The target is a putative 3-methyladenine DNA glycosylase from the Terrabacteria group.

Target sequence: MSAWPTESEPIPGVTGARVEREFFDRDPREAASELLGTILLSRAGGGLTGGRIVETEAYLGSDDPGSHAATRGITVRNAVMYGPPGSVYVYFTYGNHHMLNLVCGPEGVAGAVLIRALEPLVGVGTMRARRPGRADHELTNGPGKLASALGVDLTHNGGVLGEGDLAVYHASGPFNHEVSKSGRVGLGAGFELELRYFLTGSPYVSRGRTGPPTQRRSRAHRHRN

Starting minibinder sequence: LSEDQIERLEDLLDELEDNQKELFKQIEGLKAKIARNKKEVEEARKAGDKEGLRKSRRDLIQSKFVLVIVKYEVIDSVLYHARKMQEVIDE

Predicted starting complex, target first:
Amino acid sequence: MSAWPTESEPIPGVTGARVEREFFDRDPREAASELLGTILLSRAGGGLTGGRIVETEAYLGSDDPGSHAATRGITVRNAVMYGPPGSVYVYFTYGNHHMLNLVCGPEGVAGAVLIRALEPLVGVGTMRARRPGRADHELTNGPGKLASALGVDLTHNGGVLGEGDLAVYHASGPFNHEVSKSGRVGLGAGFELELRYFLTGSPYVSRGRTGPPTQRRSRAHRHRN
Amino acid sequence: LSEDQIERLEDLLDELEDNQKELFKQIEGLKAKIARNKKEVEEARKAGDKEGLRKSRRDLIQSKFVLVIVKYEVIDSVLYHARKMQEVIDE
Repeated sequence: MSAWPTESEPIPGVTGARVEREFFDRDPREAASELLGTILLSRAGGGLTGGRIVETEAYLGSDDPGSHAATRGITVRNAVMYGPPGSVYVYFTYGNHHMLNLVCGPEGVAGAVLIRALEPLVGVGTMRARRPGRADHELTNGPGKLASALGVDLTHNGGVLGEGDLAVYHASGPFNHEVSKSGRVGLGAGFELELRYFLTGSPYVSRGRTGPPTQRRSRAHRHRN
Repeated sequence: LSEDQIERLEDLLDELEDNQKELFKQIEGLKAKIARNKKEVEEARKAGDKEGLRKSRRDLIQSKFVLVIVKYEVIDSVLYHARKMQEVIDE
């Protein structure tokens, strides 16, 4: 599989320059905020899909009570979170959802950005086929939804942005936006830390509530850790 | 068991079945990828391609590592759902 282009625009009029791995060699809070407005592309599961990142969450490693690293330390299942910046960390939840994370910070230190929502822009027909019966604004307005729409699963865990099925690009033109912050969605611990970032006023932001998960029959949102 | 408890048990069993179908699909994909990785290692070895051999062996190990993770998820999903079903029964 060839690397994603750096010098050409894979989607003319939508994508600009590729976001390089050095972008992720920083504090997850900075990466989470700066990823807003960038374009996430996937060739996973066949066909090209993608969208604008409109909502992220930062996970700060062992000192963050909401992170996998704080709750379990390093394990076989979470080892990718300690990997080099720009690594892809995917985990599975028992509501049949995959959660797509982009690893941040120096190798050996756990840190990541969860991608929570996209504005769908590329391969919307493919996304509709993967998520039938959904309105277009519901294709990617949640972390499990966007992973499904992009064809992302555990086979992408440990991949490298720009080399495998996933890449991030700057938008092709000016994209003026404001960033809002809040507590993270669905956490039992650490929910009061303002580590969720989203584009102010975007209709594609997820509908999750900040704070602990609500008890809903058959729809409880669950983090594995 | 009440009617509500029965419905909740049915929901849990359906969720487990869906999880298992998804995870087994990924296992089959990984088995195919590992077979391809093994061929790539052999091709690089026969060619005397040192850099190609290093890369292909790394890819093979990565694919095998991911397969272990997916198999772990199969087991953990069963254990999780069994616990949740017991909680419903104990109500």

All structures and binding outcomes here are computed predictions, and none has been checked by experiment.

## Mutant 1: R8D

Per the model, R8D probably lowers affinity for the target relative to the starting design, our first incumbent. The binder's Arg8, on helix 1, has no steady contact with the target, yet with aspartate there the binder can no longer be placed with confidence. The mutation shortens the side chain and reverses its charge, but no lost contact accounts for the drop.

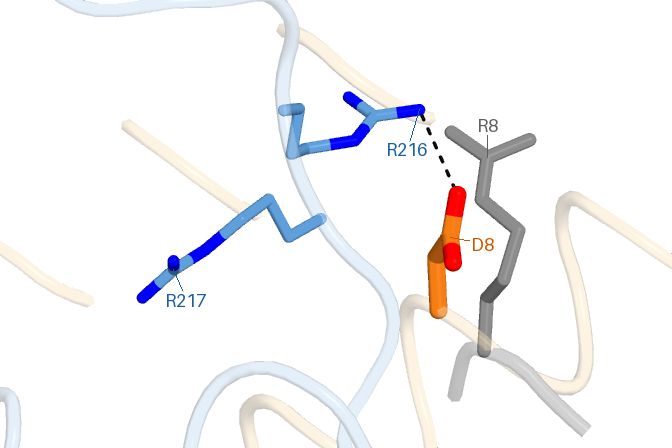
R8D, with the old side chain in gray, the new one in orange, and the target's Arg216 and Arg217 in blue. Dashes in these pictures mark polar contacts in a single prediction; the description keeps to bonds found in a majority of the models.

## Mutant 2: R8I

With R8I, the binder is expected to bind less tightly. Isoleucine replaces the long, charged arginine with a branched hydrocarbon, and the binding pose again becomes uncertain. Charge reversal therefore seems unlikely to be the whole story at this position.

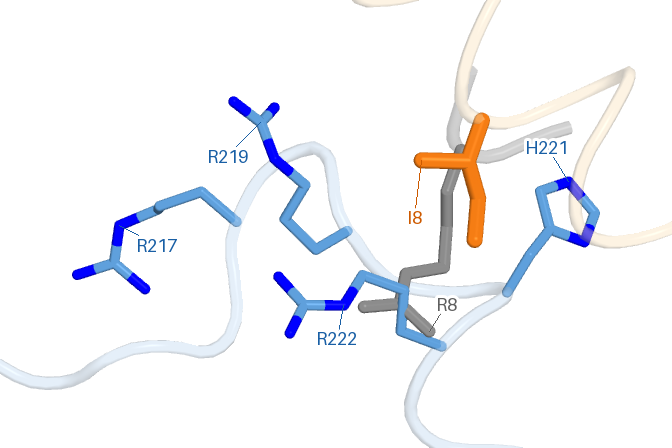
R8I, shown with the target's Arg217, Arg219, His221 and Arg222.

## Mutant 3: Q26Y

In the Q26Y variant, predicted binding is far weaker than in the incumbent. Gln26, on binder helix 1, hydrogen bonds to the target's His98 and to the backbone of its Leu154, while resting against its Asp153. With tyrosine, no reliable pose emerges. A bulky, rigid ring probably cannot reproduce the hydrogen bonds of a slender, flexible glutamine in this space.

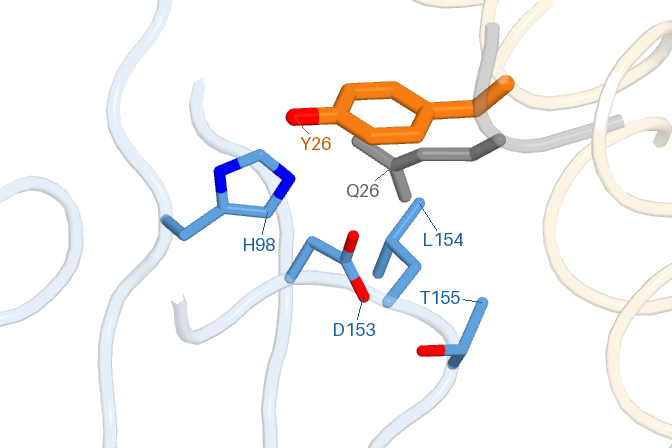
Q26Y among the target's His98, Asp153, Leu154 and Thr155.

## Mutant 4: V70L

With V70L in place, the modelled binder falls far short of the incumbent. Val70, on binder helix 2, makes a hydrophobic contact with the target's Leu154. Leucine keeps that greasy character but leaves the pose in doubt. It is longer and branches farther from the backbone, so the likely problem is shape.

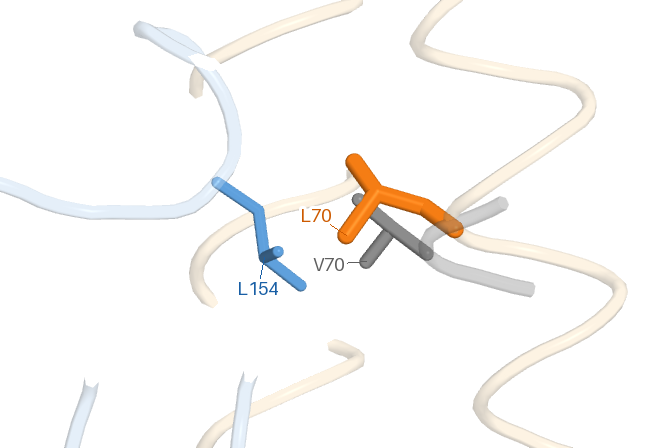
V70L beside the target's Leu154.

## Mutant 5: V70A

The model suggests that V70A reduces affinity. Alanine trims the binder's side chain to a single methyl, which may be too short to cover the target's Leu154, and the complex is no longer confidently predicted. With both a larger and a smaller residue faring worse, this spot seems to favor something of valine's size.

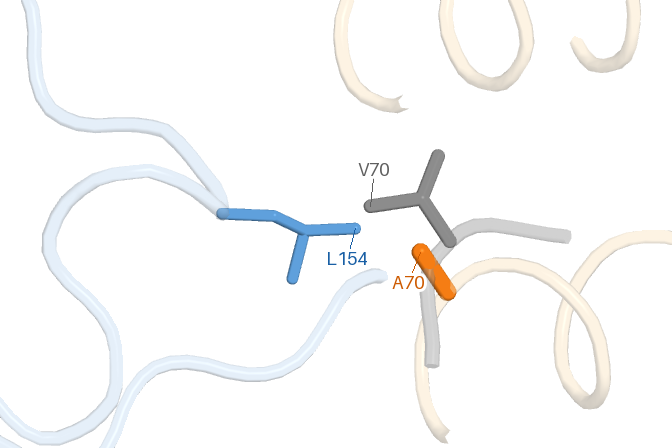
V70A beside the target's Leu154.

## Mutant 6: N19S

With N19S, the binder is expected to bind about as tightly as before. Asn19, on binder helix 1, lies against the target's Phe92 and Tyr94 and hydrogen bonds to the Tyr94 backbone. The shorter serine keeps only the Phe92 contact, and the binder's Ser77 also loses touch with Tyr94. Those interactions appear dispensable in this setting, but with no gain, the incumbent keeps Asn19.

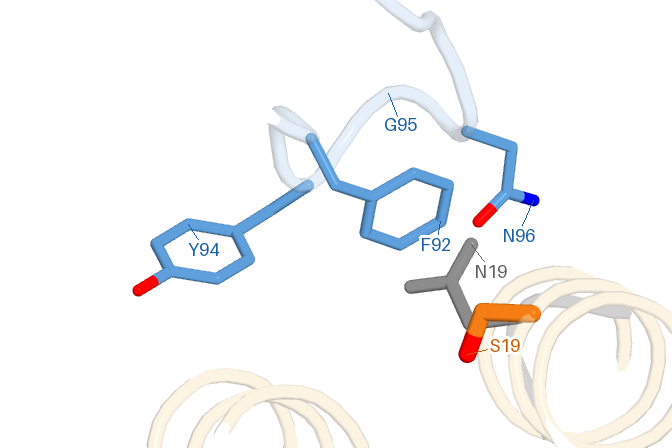
N19S with the target's Phe92, Tyr94, Gly95 and Asn96.

## Mutant 7: I69L

In the I69L variant, the computed hold on the target is weaker than the incumbent's. Ile69, on binder helix 2, only grazes the target's Val76 and Asn157, and leucine does much the same while also brushing its Arg77. The losses are elsewhere: the binder's Phe65 comes off the target's Val76, and the binder's Asn19 loses its hydrogen bond to the target's Tyr94 backbone. Different branching at the rim may shift how the whole binder sits.

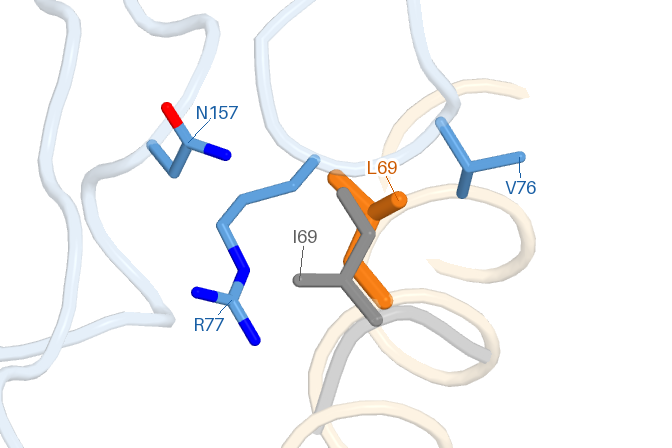
I69L with the target's Val76, Arg77 and Asn157.

## Mutant 8: D76N

With D76N in place, the binder is predicted to roughly match the incumbent. Asp76, on binder helix 2, forms a salt bridge with the target's Arg77, and both hydrogen bonds to and leans on the target's Tyr94. Neutral asparagine retains only a light touch on Tyr94, and the binder's Glu15 loses its contact with that residue too. The aspartate's interactions may be worth little overall, perhaps because taking a charge out of water has its own cost. The incumbent stays.

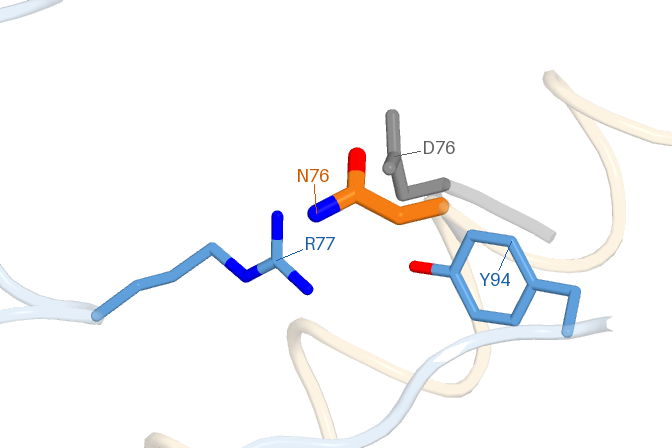
D76N with the target's Arg77 and Tyr94.

## Mutant 9: R8M

According to the model, R8M probably weakens binding. Methionine is long, flexible and comfortable in a helix, much like the binder's Arg8, but it too leaves the pose unresolved. Aspartate, isoleucine and methionine all remove a positive charge, which may be what matters, although the contacts do not show why.

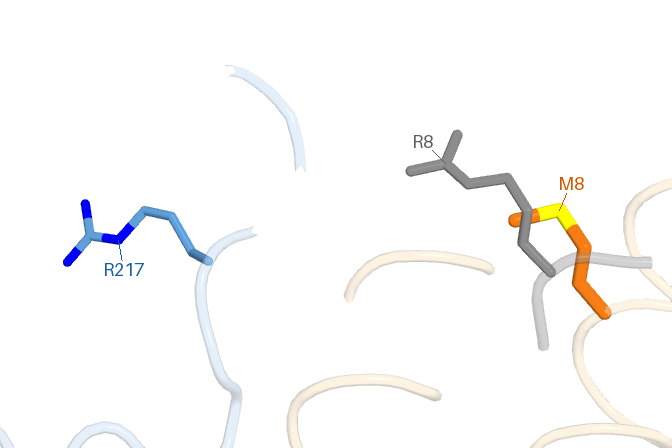
R8M, shown with the target's Arg217.

## Mutant 10: D76G

With D76G, the binder is expected to bind more tightly, and this mutant becomes the incumbent. Glycine gives up the salt bridge to the target's Arg77 and the hydrogen bond to its Tyr94, which it now only skims. The binder's Glu15 also leaves Tyr94.

Asparagine loses the same contacts without any gain, so those changes alone do not explain the result. One possibility is that having no side chain here lets helix 2 settle more comfortably by the tyrosine, enough to offset glycine's usual cost to helix stability.

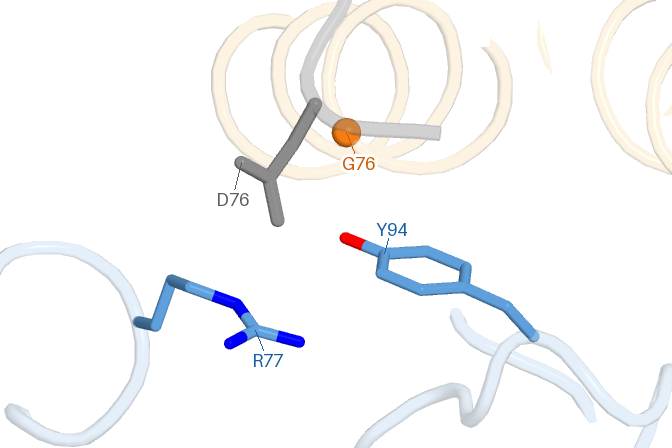
D76G with the target's Arg77 and Tyr94.

## Mutant 11: Q26T

In the Q26T variant, predicted binding is weaker than in the incumbent, which now carries D76G. There, the binder's Gln26 hydrogen bonds to the target's His98 and Leu154 backbone and nestles against its Asp153 and Thr155. Threonine loses the hydrogen bonds and makes only glancing contact with Asp153, Leu154 and Thr155. It is polar, but apparently lacks the reach this site needs.

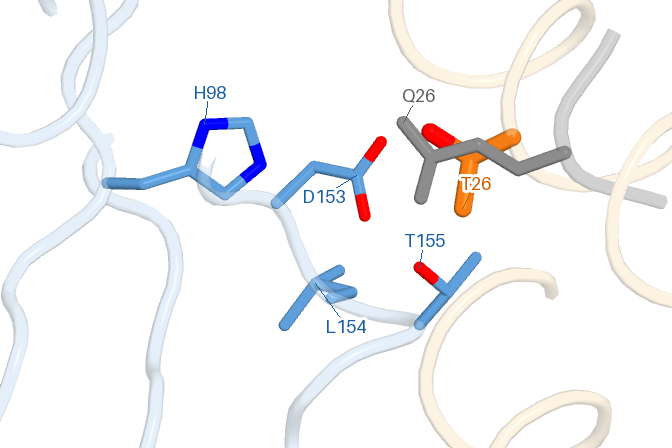
Q26T among the target's His98, Asp153, Leu154 and Thr155.

## Mutant 12: V70E

With V70E in place, the binder is predicted to underperform the incumbent by a wide margin. The valine that meets the target's Leu154 becomes a longer, charged glutamate, and the model finds no dependable arrangement for the complex. Pressing a carboxylate against leucine would probably add a desolvation penalty to a poor fit.

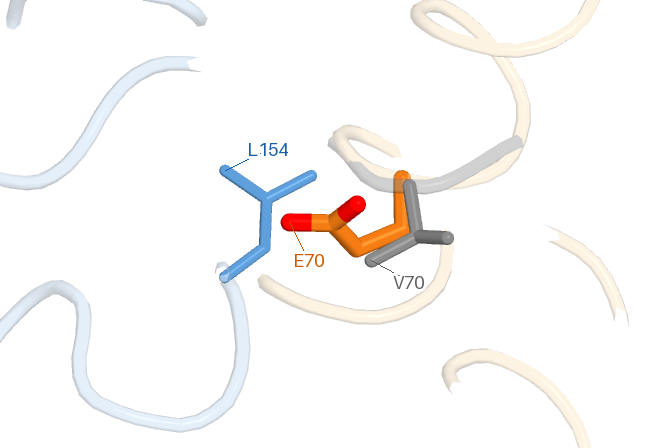
V70E, laid onto the incumbent's pose, beside the target's Leu154.

## Mutant 13: E87K

Per the model, E87K probably leaves affinity about where it is. Position 87 lies near the end of binder helix 2, and neither glutamate nor lysine keeps up any contact with the target. That plausibly explains why even a charge reversal matters so little. The mutation is not carried forward.

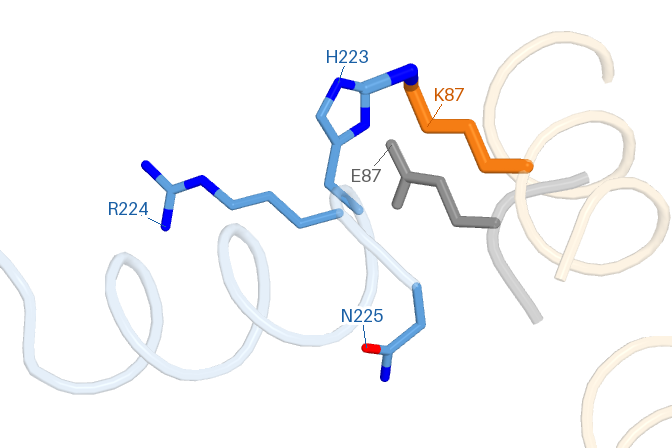
E87K, shown with the target's His223, Arg224 and Asn225.

## Mutant 14: F65W

With F65W, the binder is expected to hold on about as tightly as the incumbent. Phe65, on binder helix 2, sits against the target's Val76, whereas the larger tryptophan makes only faint contact with it. The extra ring surface seems to find nothing useful to cover, and Phe65 stays.

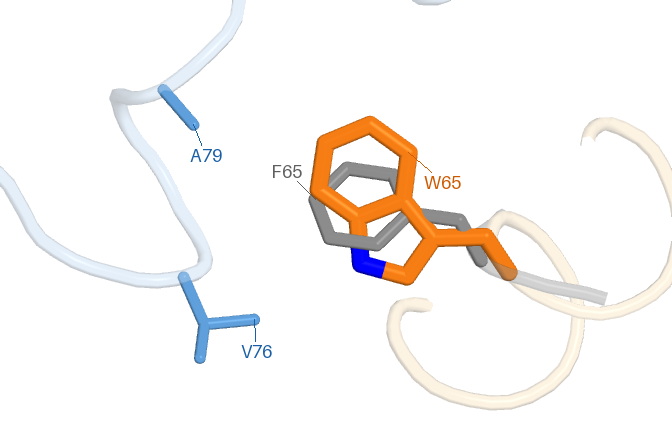
F65W with the target's Val76 and Ala79.

## Mutant 15: K33R

In the K33R variant, computed binding is stronger than in the incumbent. Lys33, on binder helix 1, has no lasting contact with the target, but arginine hydrogen bonds to the backbone of the target's Thr155. The charge is unchanged, so the benefit probably comes from arginine's longer reach and broad, hydrogen-donating tip. The binder's Glu73 also gains contact with the target's Tyr94. K33R joins D76G in the new incumbent.

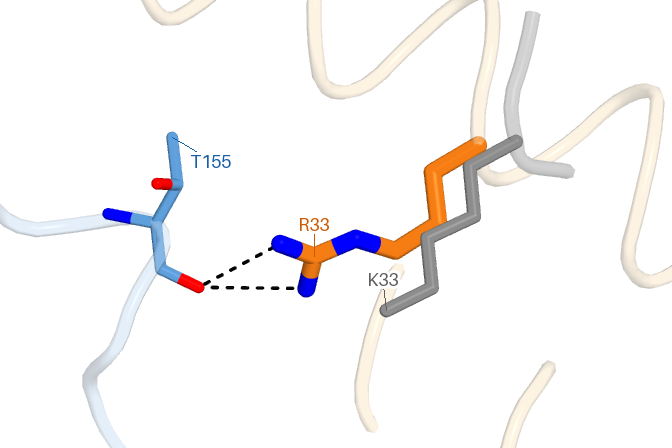
K33R with the target's Thr155.

## Mutant 16: E15M

With E15M in place, the binder is predicted to outbind the incumbent. Glu15, on binder helix 1, rests on the target's Gly95, while methionine lies across both Gly95 and Asn96. A flexible, uncharged side chain may cover this surface at a lower desolvation cost than glutamate.

A helical turn away, the binder's Asn19 shifts its packing from the target's Asn96 to Tyr94 and gains hydrogen bonds with Asn96, including through backbone atoms. The binder's Glu73 no longer packs against Tyr94, but the overall trade appears favorable, and E15M is kept.

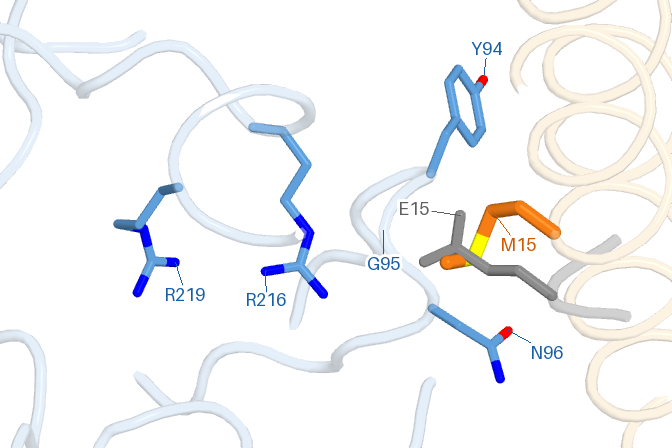
E15M with the target's Tyr94, Gly95, Asn96, Arg216 and Arg219.

## What the predictions favor

The best design in the series is E15M+K33R+D76G, which has a confidently modelled interface and is predicted to bind far better than the starting design.

Final sequence: LSEDQIERLEDLLDMLEDNQKELFKQIEGLKARIARNKKEVEEARKAGDKEGLRKSRRDLIQSKFVLVIVKYEVIGSVLYHARKMQEVIDE

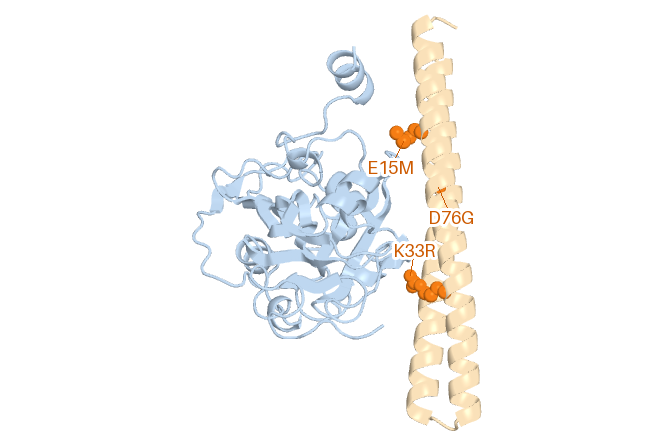
The final complex, with the target in pale blue, the binder in pale orange, and the side chains that differ from the start as orange spheres.

On binder helix 1, the predictions favor methionine at 15 to cover the target's Gly95 and Asn96, glutamine at 26 to reach its His98 and Leu154 backbone, and arginine at 33 to reach its Thr155 backbone. Between them, the binder's Leu23 and Leu30 meet the target's Phe92 and Thr155, respectively, though neither leucine is varied here. The binder's Asn19 is well connected in the final model, but serine does about as well in the starting background.

On binder helix 2, the predictions favor a compact, hydrophobic valine at 70 against the target's Leu154, and glycine over aspartate or asparagine at 76. The binder's Glu73, Ser77, Tyr80 and His81 gather around the target's Tyr94, and Glu73 also forms a salt bridge with the target's Arg77, against which the binder's Tyr72 rests. These roles come from the modelled structure alone. Binder position 65 tolerates tryptophan as well as phenylalanine, and 87 accepts either charge.

The changes to avoid in the binder, going by the model, are a bulky ring or a short side chain at 26, a larger, smaller or charged residue at 70, and leucine at 69. The predictions also favor keeping Arg8, even though its contacts give no reason to and it ends up near the like charge of the target's Arg217.